# Reading the interface of a helical minibinder

The target is a putative phage tail assembly chaperone from Victivallis: MDNHKEITLIAGDKELKFNVGISEYNRYLDEMTMTDKVVPAENFLRRTLADKAQKPLLDELCNAGLTLELAGSVIQEFRPQVTITVKK

The starting binder is a 90-residue minibinder: SDDEEFEREVRQRVSAFASRARRLFEENGLPFGEEARAFVRELVRDVEEAARRARREISSLEERRQTISNLLNNFLLLVQAIVRKLRRAQ

Structure prediction before any mutation:
Amino acid sequence: MDNHKEITLIAGDKELKFNVGISEYNRYLDEMTMTDKVVPAENFLRRTLADKAQKPLLDELCNAGLTLELAGSVIQEFRPQVTITVKK
Amino acid sequence: SDDEEFEREVRQRVSAFASRARRLFEENGLPFGEEARAFVRELVRDVEEAARRARREISSLEERRQTISNLLNNFLLLVQAIVRKLRRAQ
């Protein structure tokens, strides 16, 4: 059983919750290609959405062009962030 | 102004990201050809669009910065994953 982390995003005045485990994270990265990044991100968000009743809200946000921002925020909350500055 | 500082920072970070993405390809023996350049340009456009939304919707300079940092960090991970996959296919 994968350990899952619940991640909550605020989009405007609405709340979205996602349950993310390492298998969903790895699948997201595996599906990404240079020519297809939006569909894998949409799939990741749909697979991890905690409340399936919110699918229409998620679809609206994705159709508004926020897919990569949403996926990016969920991924960054799933993994600890470290800002790395490289001089050279 | 905060808006001008944010926009300058975004331009700097986007340029640094594009350079780092190119180096990731080259350091791994992969061509940085038209497909890779187009991919990086699309990521840059996505950051710039996100920056425009952040400028409109977020009043705090620090929150704007965090939004863009999250996106750029995720895009760097994405480039690294793609480079790794292409290297394995060689």
């Amino acid at each position: 059983m994968d350990n899952h982390k619940e991640i909550t995003l605020i989009a405007g005045d609405k709340e979205l919750k996602f349950n993310v485990g390492i298998s969903e994270y790895n699948r997201y990265l595996d599906e990404m290609t240079m020519t297809d990044k939006v569909v894998p991100a949409e799939n990741f968000l749909r697979r991890t959405l905690a409340d399936k009743a919110q699918k229409p809200l998620l679809d609206e946000l994705c159709n508004a062009g926020l897919t990569l921002e949403l996926a990016g925020s969920v991924i960054q909350e799933f993994r600890p962030q470290v800002t790395i500055t490289v001089k050279k | 102004s905060d808006d001008e500082e944010f926009e300058r920072e975004v331009r700097q970070r986007v340029s640094a990201f594009a350079s780092r993405a190119r180096r990731l390809f080259e350091e791994n023996g992969l061509p940085f050809g038209e497909e890779a350049r187009a991919f990086v340009r699309e990521l840059v456009r996505d950051v710039e669009e996100a920056a425009r939304r952040a400028r409109r919707e977020i009043s705090s300079l620090e929150e704007r910065r965090q939004t863009i940092s999250n996106l750029l960090n995720n895009f760097l991970l994405l480039v690294q994953a793609i480079v790794r996959k292409l290297r394995r296919a060689q």

The site on the target includes a helix bearing Tyr28 and Leu29, a loop from Met32 to Thr35, the nearby Lys37, and a helical stretch around Leu68 to Gln76. The binder faces it mainly with its second and third helices.

All structures and effects here come from comparing computer predictions, and none is measured. Every mutation is made in the binder, on the best design so far, called the template.

## 1. V14A

Does it matter if Val14, on helix 1 and without steady target contact, shrinks to alanine? The design ranks better and becomes the template. Ala14 makes no steady contact either, so the contacts do not explain the gain.

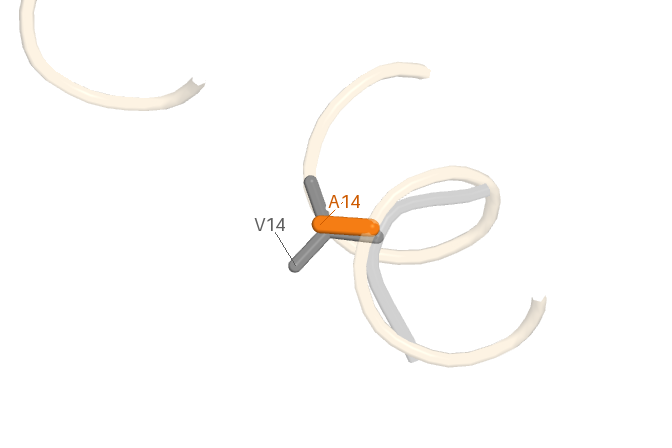
V14A, with the old side chain gray and the new one orange; target residues, blue in other close-ups, are too distant to be drawn. Only one of the repeated predictions is pictured each time, with dashes for its possible hydrogen bonds; some don't hold up in repeat predictions, and the text doesn't count them.

## 2. L72A

Leu72 on helix 3 also lacks a steady partner on the target, so what does alanine do here? The modelled interaction gets weaker. Ala72 gains no partner, and its neighbors Asn70, Leu71 and Asn73 lose packing against target Ser73, Leu68 and Gln76, respectively. Leucine may help hold this stretch in position.

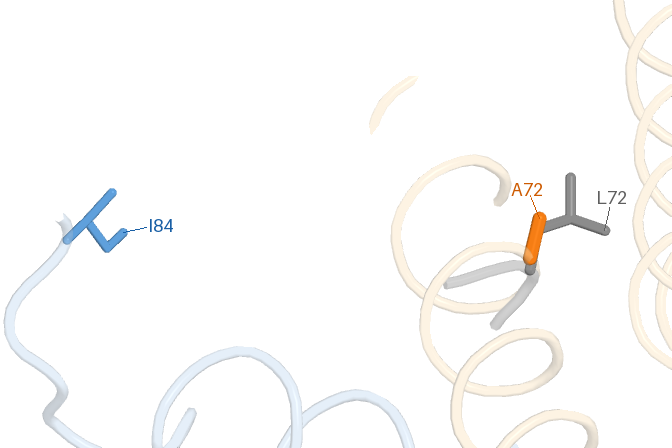
L72A, shown with target Ile84.

## 3. E42K + L43I

On helix 2, Glu42 forms a salt bridge with target Lys37, and Leu43 rests against the same lysine. What if they become lysine and isoleucine? The design ranks far worse. Ile43 keeps the contact, but Lys42 puts a positive charge beside Lys37. Repulsion is the likely cause, although neither mutation is tested alone.

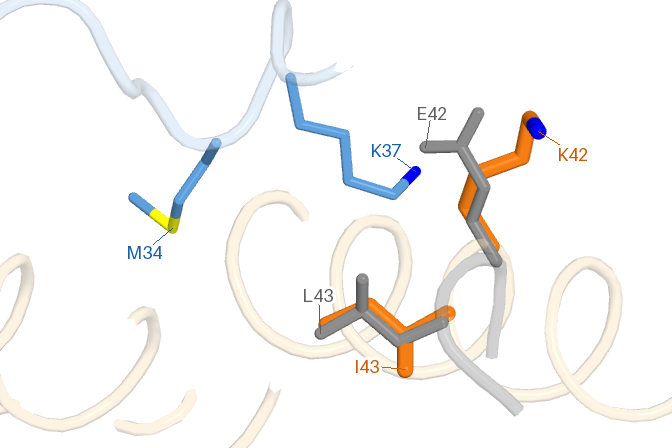
E42K + L43I, with target Met34 and Lys37.

## 4. N73G + N74L

On helix 3, Asn73 touches target Gln76 and hydrogen-bonds to Gln81, while Asn74 hydrogen-bonds to target Tyr28 and lies against Gly72 and Ile75. How do glycine and leucine compare?

The modelled interaction gets stronger, and both mutations join the template. Gly73 has no steady contact, while Leu74 nestles among target Tyr28, Ala71, Gly72 and Ile75. Binder Phe39 also reaches target Lys37. Leucine plausibly suits its largely nonpolar surroundings, but the credit belongs to the pair.

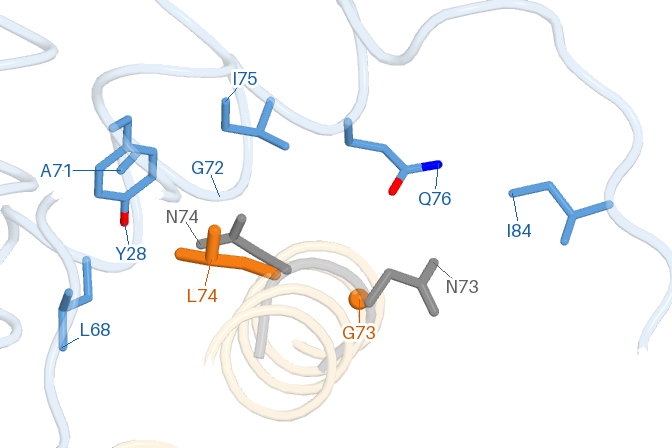
N73G + N74L, with target residues including Tyr28, Ala71, Gly72, Ile75 and Gln76.

## 5. F39L + K85R

Phe39 on helix 2 touches target Met34 and Lys37, and Lys85 on helix 3 hydrogen-bonds to the target backbone at Leu29, Asp30 and Met32. What comes of swapping each for a chemical relative?

This design ranks worse. Leu39 no longer reaches Lys37, and Arg85 lacks the bond to Asp30. Either loss could matter, which suggests that shape counts as well as chemical class.

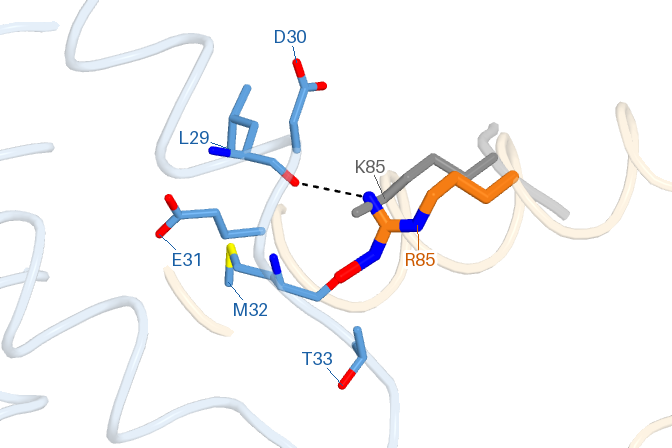
K85R, beside target Leu29 through Thr33.

## 6. L71E + L77Y

Two helix 3 leucines meet the target, Leu71 at Leu68 and Glu69, and Leu77 at Arg79. How do glutamate and tyrosine fare there? The modelled interaction gets much weaker. Tyr77 adds contact with target Ile75 and a hydrogen bond to Arg79, but Glu71 sits near the negative Glu69. That repulsion may outweigh anything tyrosine offers.

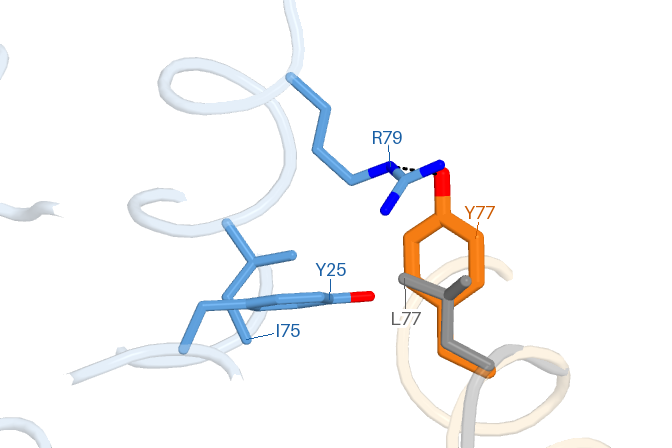
L77Y, with target Tyr25, Ile75 and Arg79.

## 7. E42Y + L71R

What if Leu71, beside target Leu68 and Glu69, becomes arginine instead, while tyrosine replaces Glu42, a salt-bridge partner of target Lys37? The result ranks far worse. The binder cannot be placed with confidence, so no new contacts can be read. Losing the salt bridge may contribute, but the two effects cannot be separated.

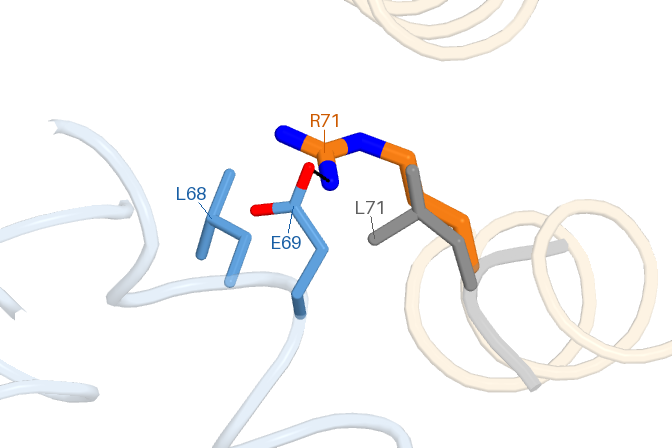
L71R, with target Leu68 and Glu69.

## 8. E42H + K85M

Glu42 pairs with target Lys37, and Lys85 bonds to the target backbone. What happens with histidine and methionine in their places? The modelled interaction weakens greatly. Neither new residue holds a steady contact. Histidine lacks the negative charge and methionine's side chain cannot donate hydrogen bonds, so the lost polar links probably account for the drop.

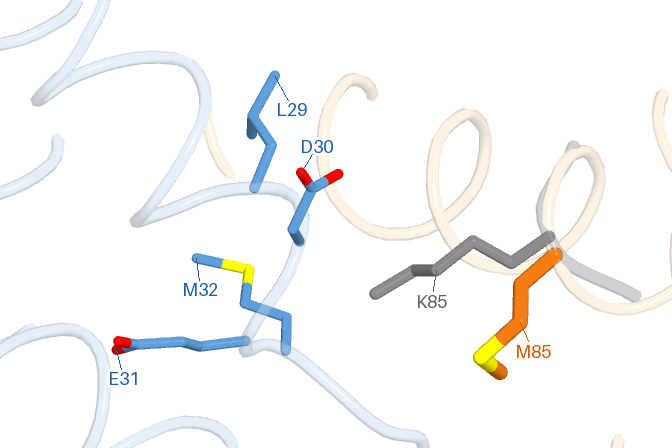
K85M, beside target Leu29 through Met32.

## 9. A36W

Ala36 on helix 2 only grazes target Met34. What does a large tryptophan do here? It ranks far worse. Trp36 does lie against Met34, but contacts shift elsewhere: some appear along binder helix 3, while Phe39 loses target Lys37. The bulky ring may disturb how the binder sits.

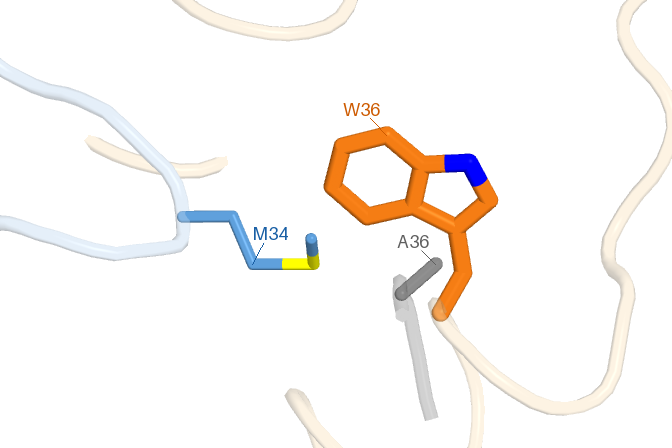
A36W, with target Met34.

## 10. I82Q

Ile82 on helix 3 leans on the target loop at Thr33 and Met34. How does polar glutamine compare? The ranking is about the same, and the template stays. Gln82 keeps both contacts and hydrogen-bonds to the backbone of target Met32, while binder Phe39 loses target Lys37. The new bond may only repay the cost of taking an amide out of water.

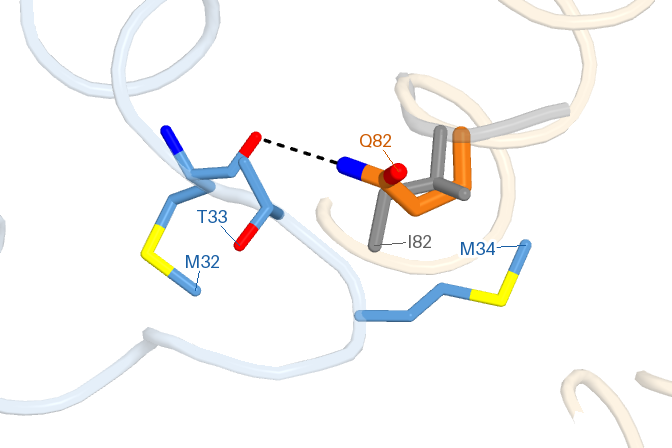
I82Q, with target Met32, Thr33 and Met34.

## 11. F75W

Phe75 on helix 3 sits against target Leu68. What follows from enlarging its ring? The modelled interaction becomes much weaker. Trp75 still touches Leu68, so the contacts leave the drop unexplained, though the larger ring may fit poorly.

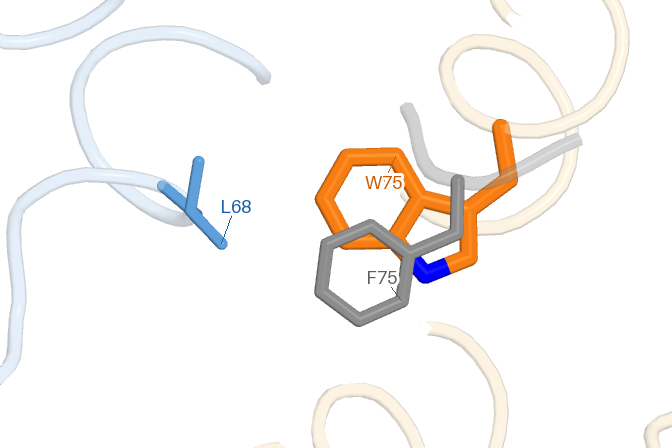
F75W, with target Leu68.

## 12. E63A + L74S

On helix 3, Glu63 has no steady target contact, whereas Leu74 touches target Tyr28, Ala71, Gly72 and Ile75. What if they become alanine and serine?

The design ranks about level and is not carried forward. Ala63 has no steady partner, and Ser74 touches Gly72 and makes a backbone hydrogen bond with target Gln76. That bond, or E63A, may offset the lost packing, so leucine does not appear essential at 74.

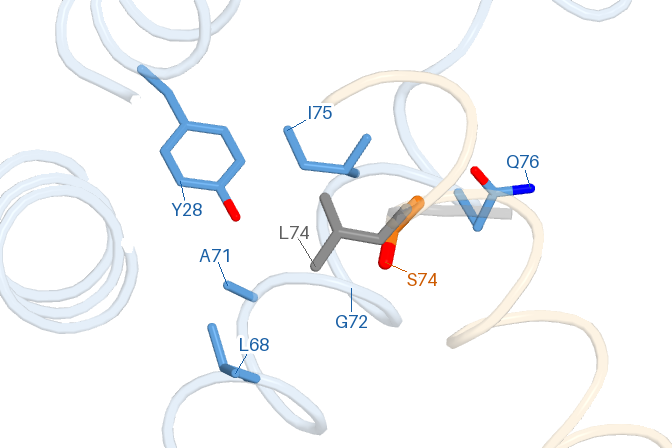
L74S, with target residues including Tyr28, Gly72, Ile75 and Gln76.

## 13. I82V

What about trimming Ile82, which meets target Thr33 and Met34, to valine? The modelled interaction is essentially unchanged, and the template keeps isoleucine. Val82 holds both contacts, suggesting that the extra carbon contributes little.

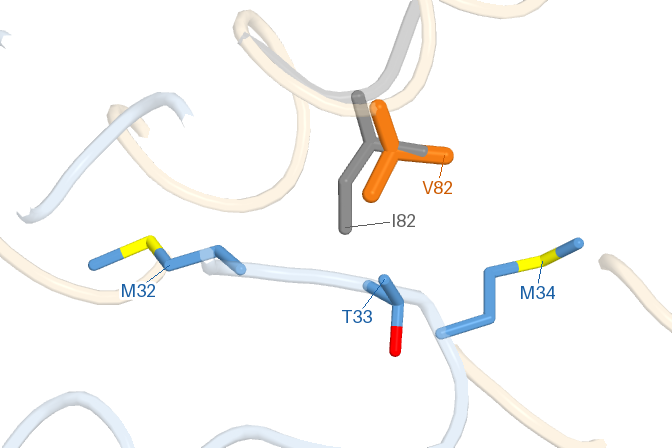
I82V, with target Met32, Thr33 and Met34.

## 14. L43M

Leu43 on helix 2 rests against target Lys37. How does unbranched methionine do? It ranks better, and this design becomes the template. Met43 still touches Lys37, while binder Phe39, Asp46 and Phe75 gain contacts with target Met32, Leu68 and Lys37, respectively. The flexible side chain may let its neighbors settle closer.

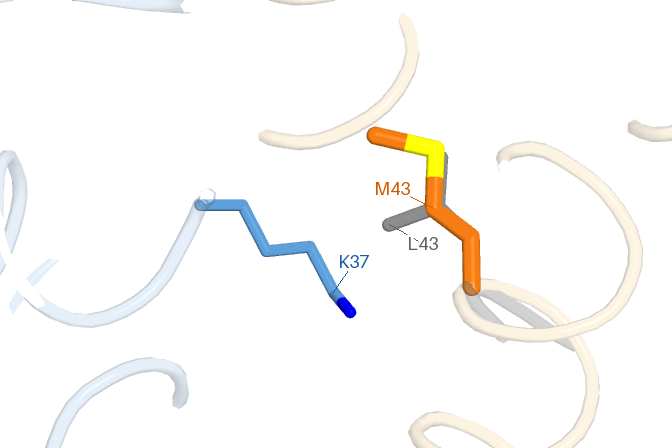
L43M, with target Lys37.

## 15. F39Y + N70H

Phe39 now touches target Met32, Met34 and Lys37, while Asn70 on helix 3 hydrogen-bonds to target Ser73 and touches Gln76. What do tyrosine and histidine change?

The modelled interaction gets weaker. His70 preserves the asparagine's contacts, but Tyr39 loses Met32, and binder Glu42 loses its packing against Lys37. The added hydroxyl may sit poorly by the methionines, though histidine could share the blame.

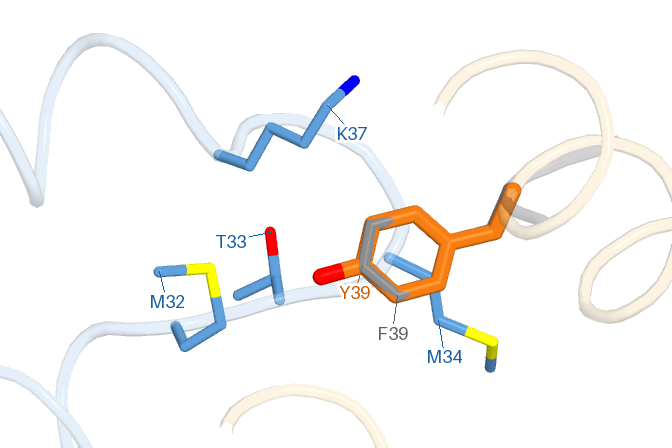
F39Y, with target Met32, Thr33, Met34 and Lys37.

## 16. N70D

And if Asn70 alone, beside target Ser73 and Gln76, becomes aspartate? The ranking hardly moves, so the template stands. Asp70 touches both residues but drops the hydrogen bond to Ser73, which suggests that this bond is dispensable.

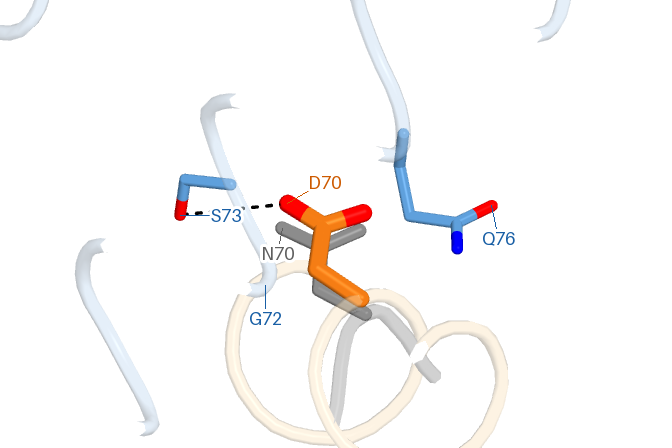
N70D, with target Gly72, Ser73 and Gln76.

## 17. F75V

Phe75 now spans target Lys37 and Leu68. What does a smaller side chain do? The design ranks worse. Val75 has no steady target contact, and binder Leu74 trades target Ile75 for Leu68. With tryptophan also ranking lower, phenylalanine seems well sized for this space.

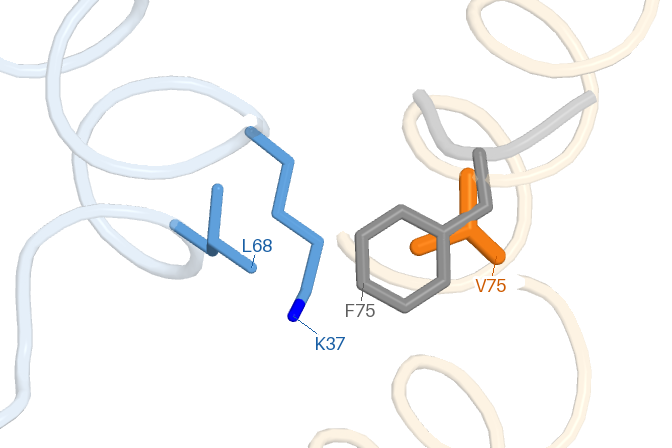
F75V, with target Lys37 and Leu68.

## 18. E35L

Glu35 on helix 2 lies against target Met34. Does a nonpolar leucine make a difference? The modelled interaction stays about the same, and the mutation is not kept. Leu35 also touches Met34, so the carbon portion of either side chain may suffice.

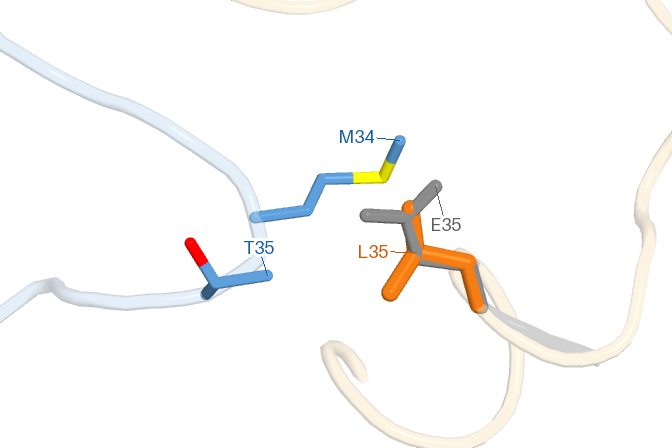
E35L, with target Met34 and Thr35.

## What this target wants from a binder

The best design carries V14A + L43M + N73G + N74L and ranks far better than the start, with a confidently predicted interface.

Its sequence is: SDDEEFEREVRQRASAFASRARRLFEENGLPFGEEARAFVREMVRDVEEAARRARREISSLEERRQTISNLLGLFLLLVQAIVRKLRRAQ

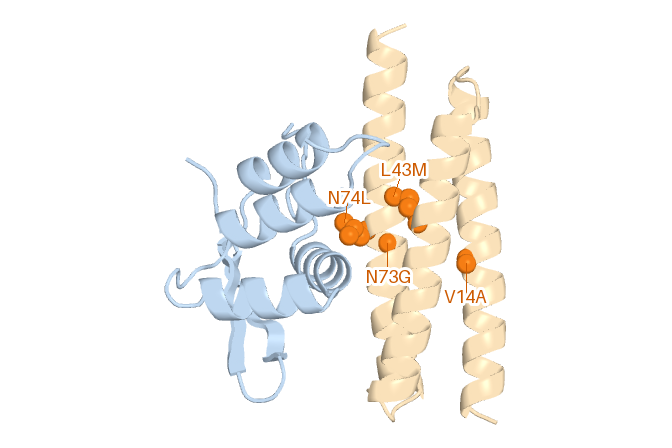
The final complex, with the target pale blue, the binder pale orange, and side chains that differ from the start as orange spheres.

On binder helix 2, the predictions favor complementary charges: Glu42 and Asp46 pair with target Lys37, and Arg53 with target Glu69, although positions 46 and 53 are never varied. They also favor flexible methionine at 43 and retaining phenylalanine at 39, against the target's methionine loop.

On helix 3, they favor phenylalanine at 75, along with retaining leucine at 71 against target Leu68 and lysine at 85 to bond with the target backbone. Leu74 covers the patch around target Tyr28 and is favored together with Gly73, though a design with serine at 74 ranks similarly. Binder positions 35, 70 and 82 tolerate the single mutations tried. Away from direct contact, alanine is preferred at 14 and leucine at 72.

The predictions argue against tryptophan at binder position 36 or 75 and a small side chain at 72 or 75. On the evidence of paired mutations, they also disfavor giving up Glu42 or Lys85, or placing a like charge beside target Lys37 or Glu69.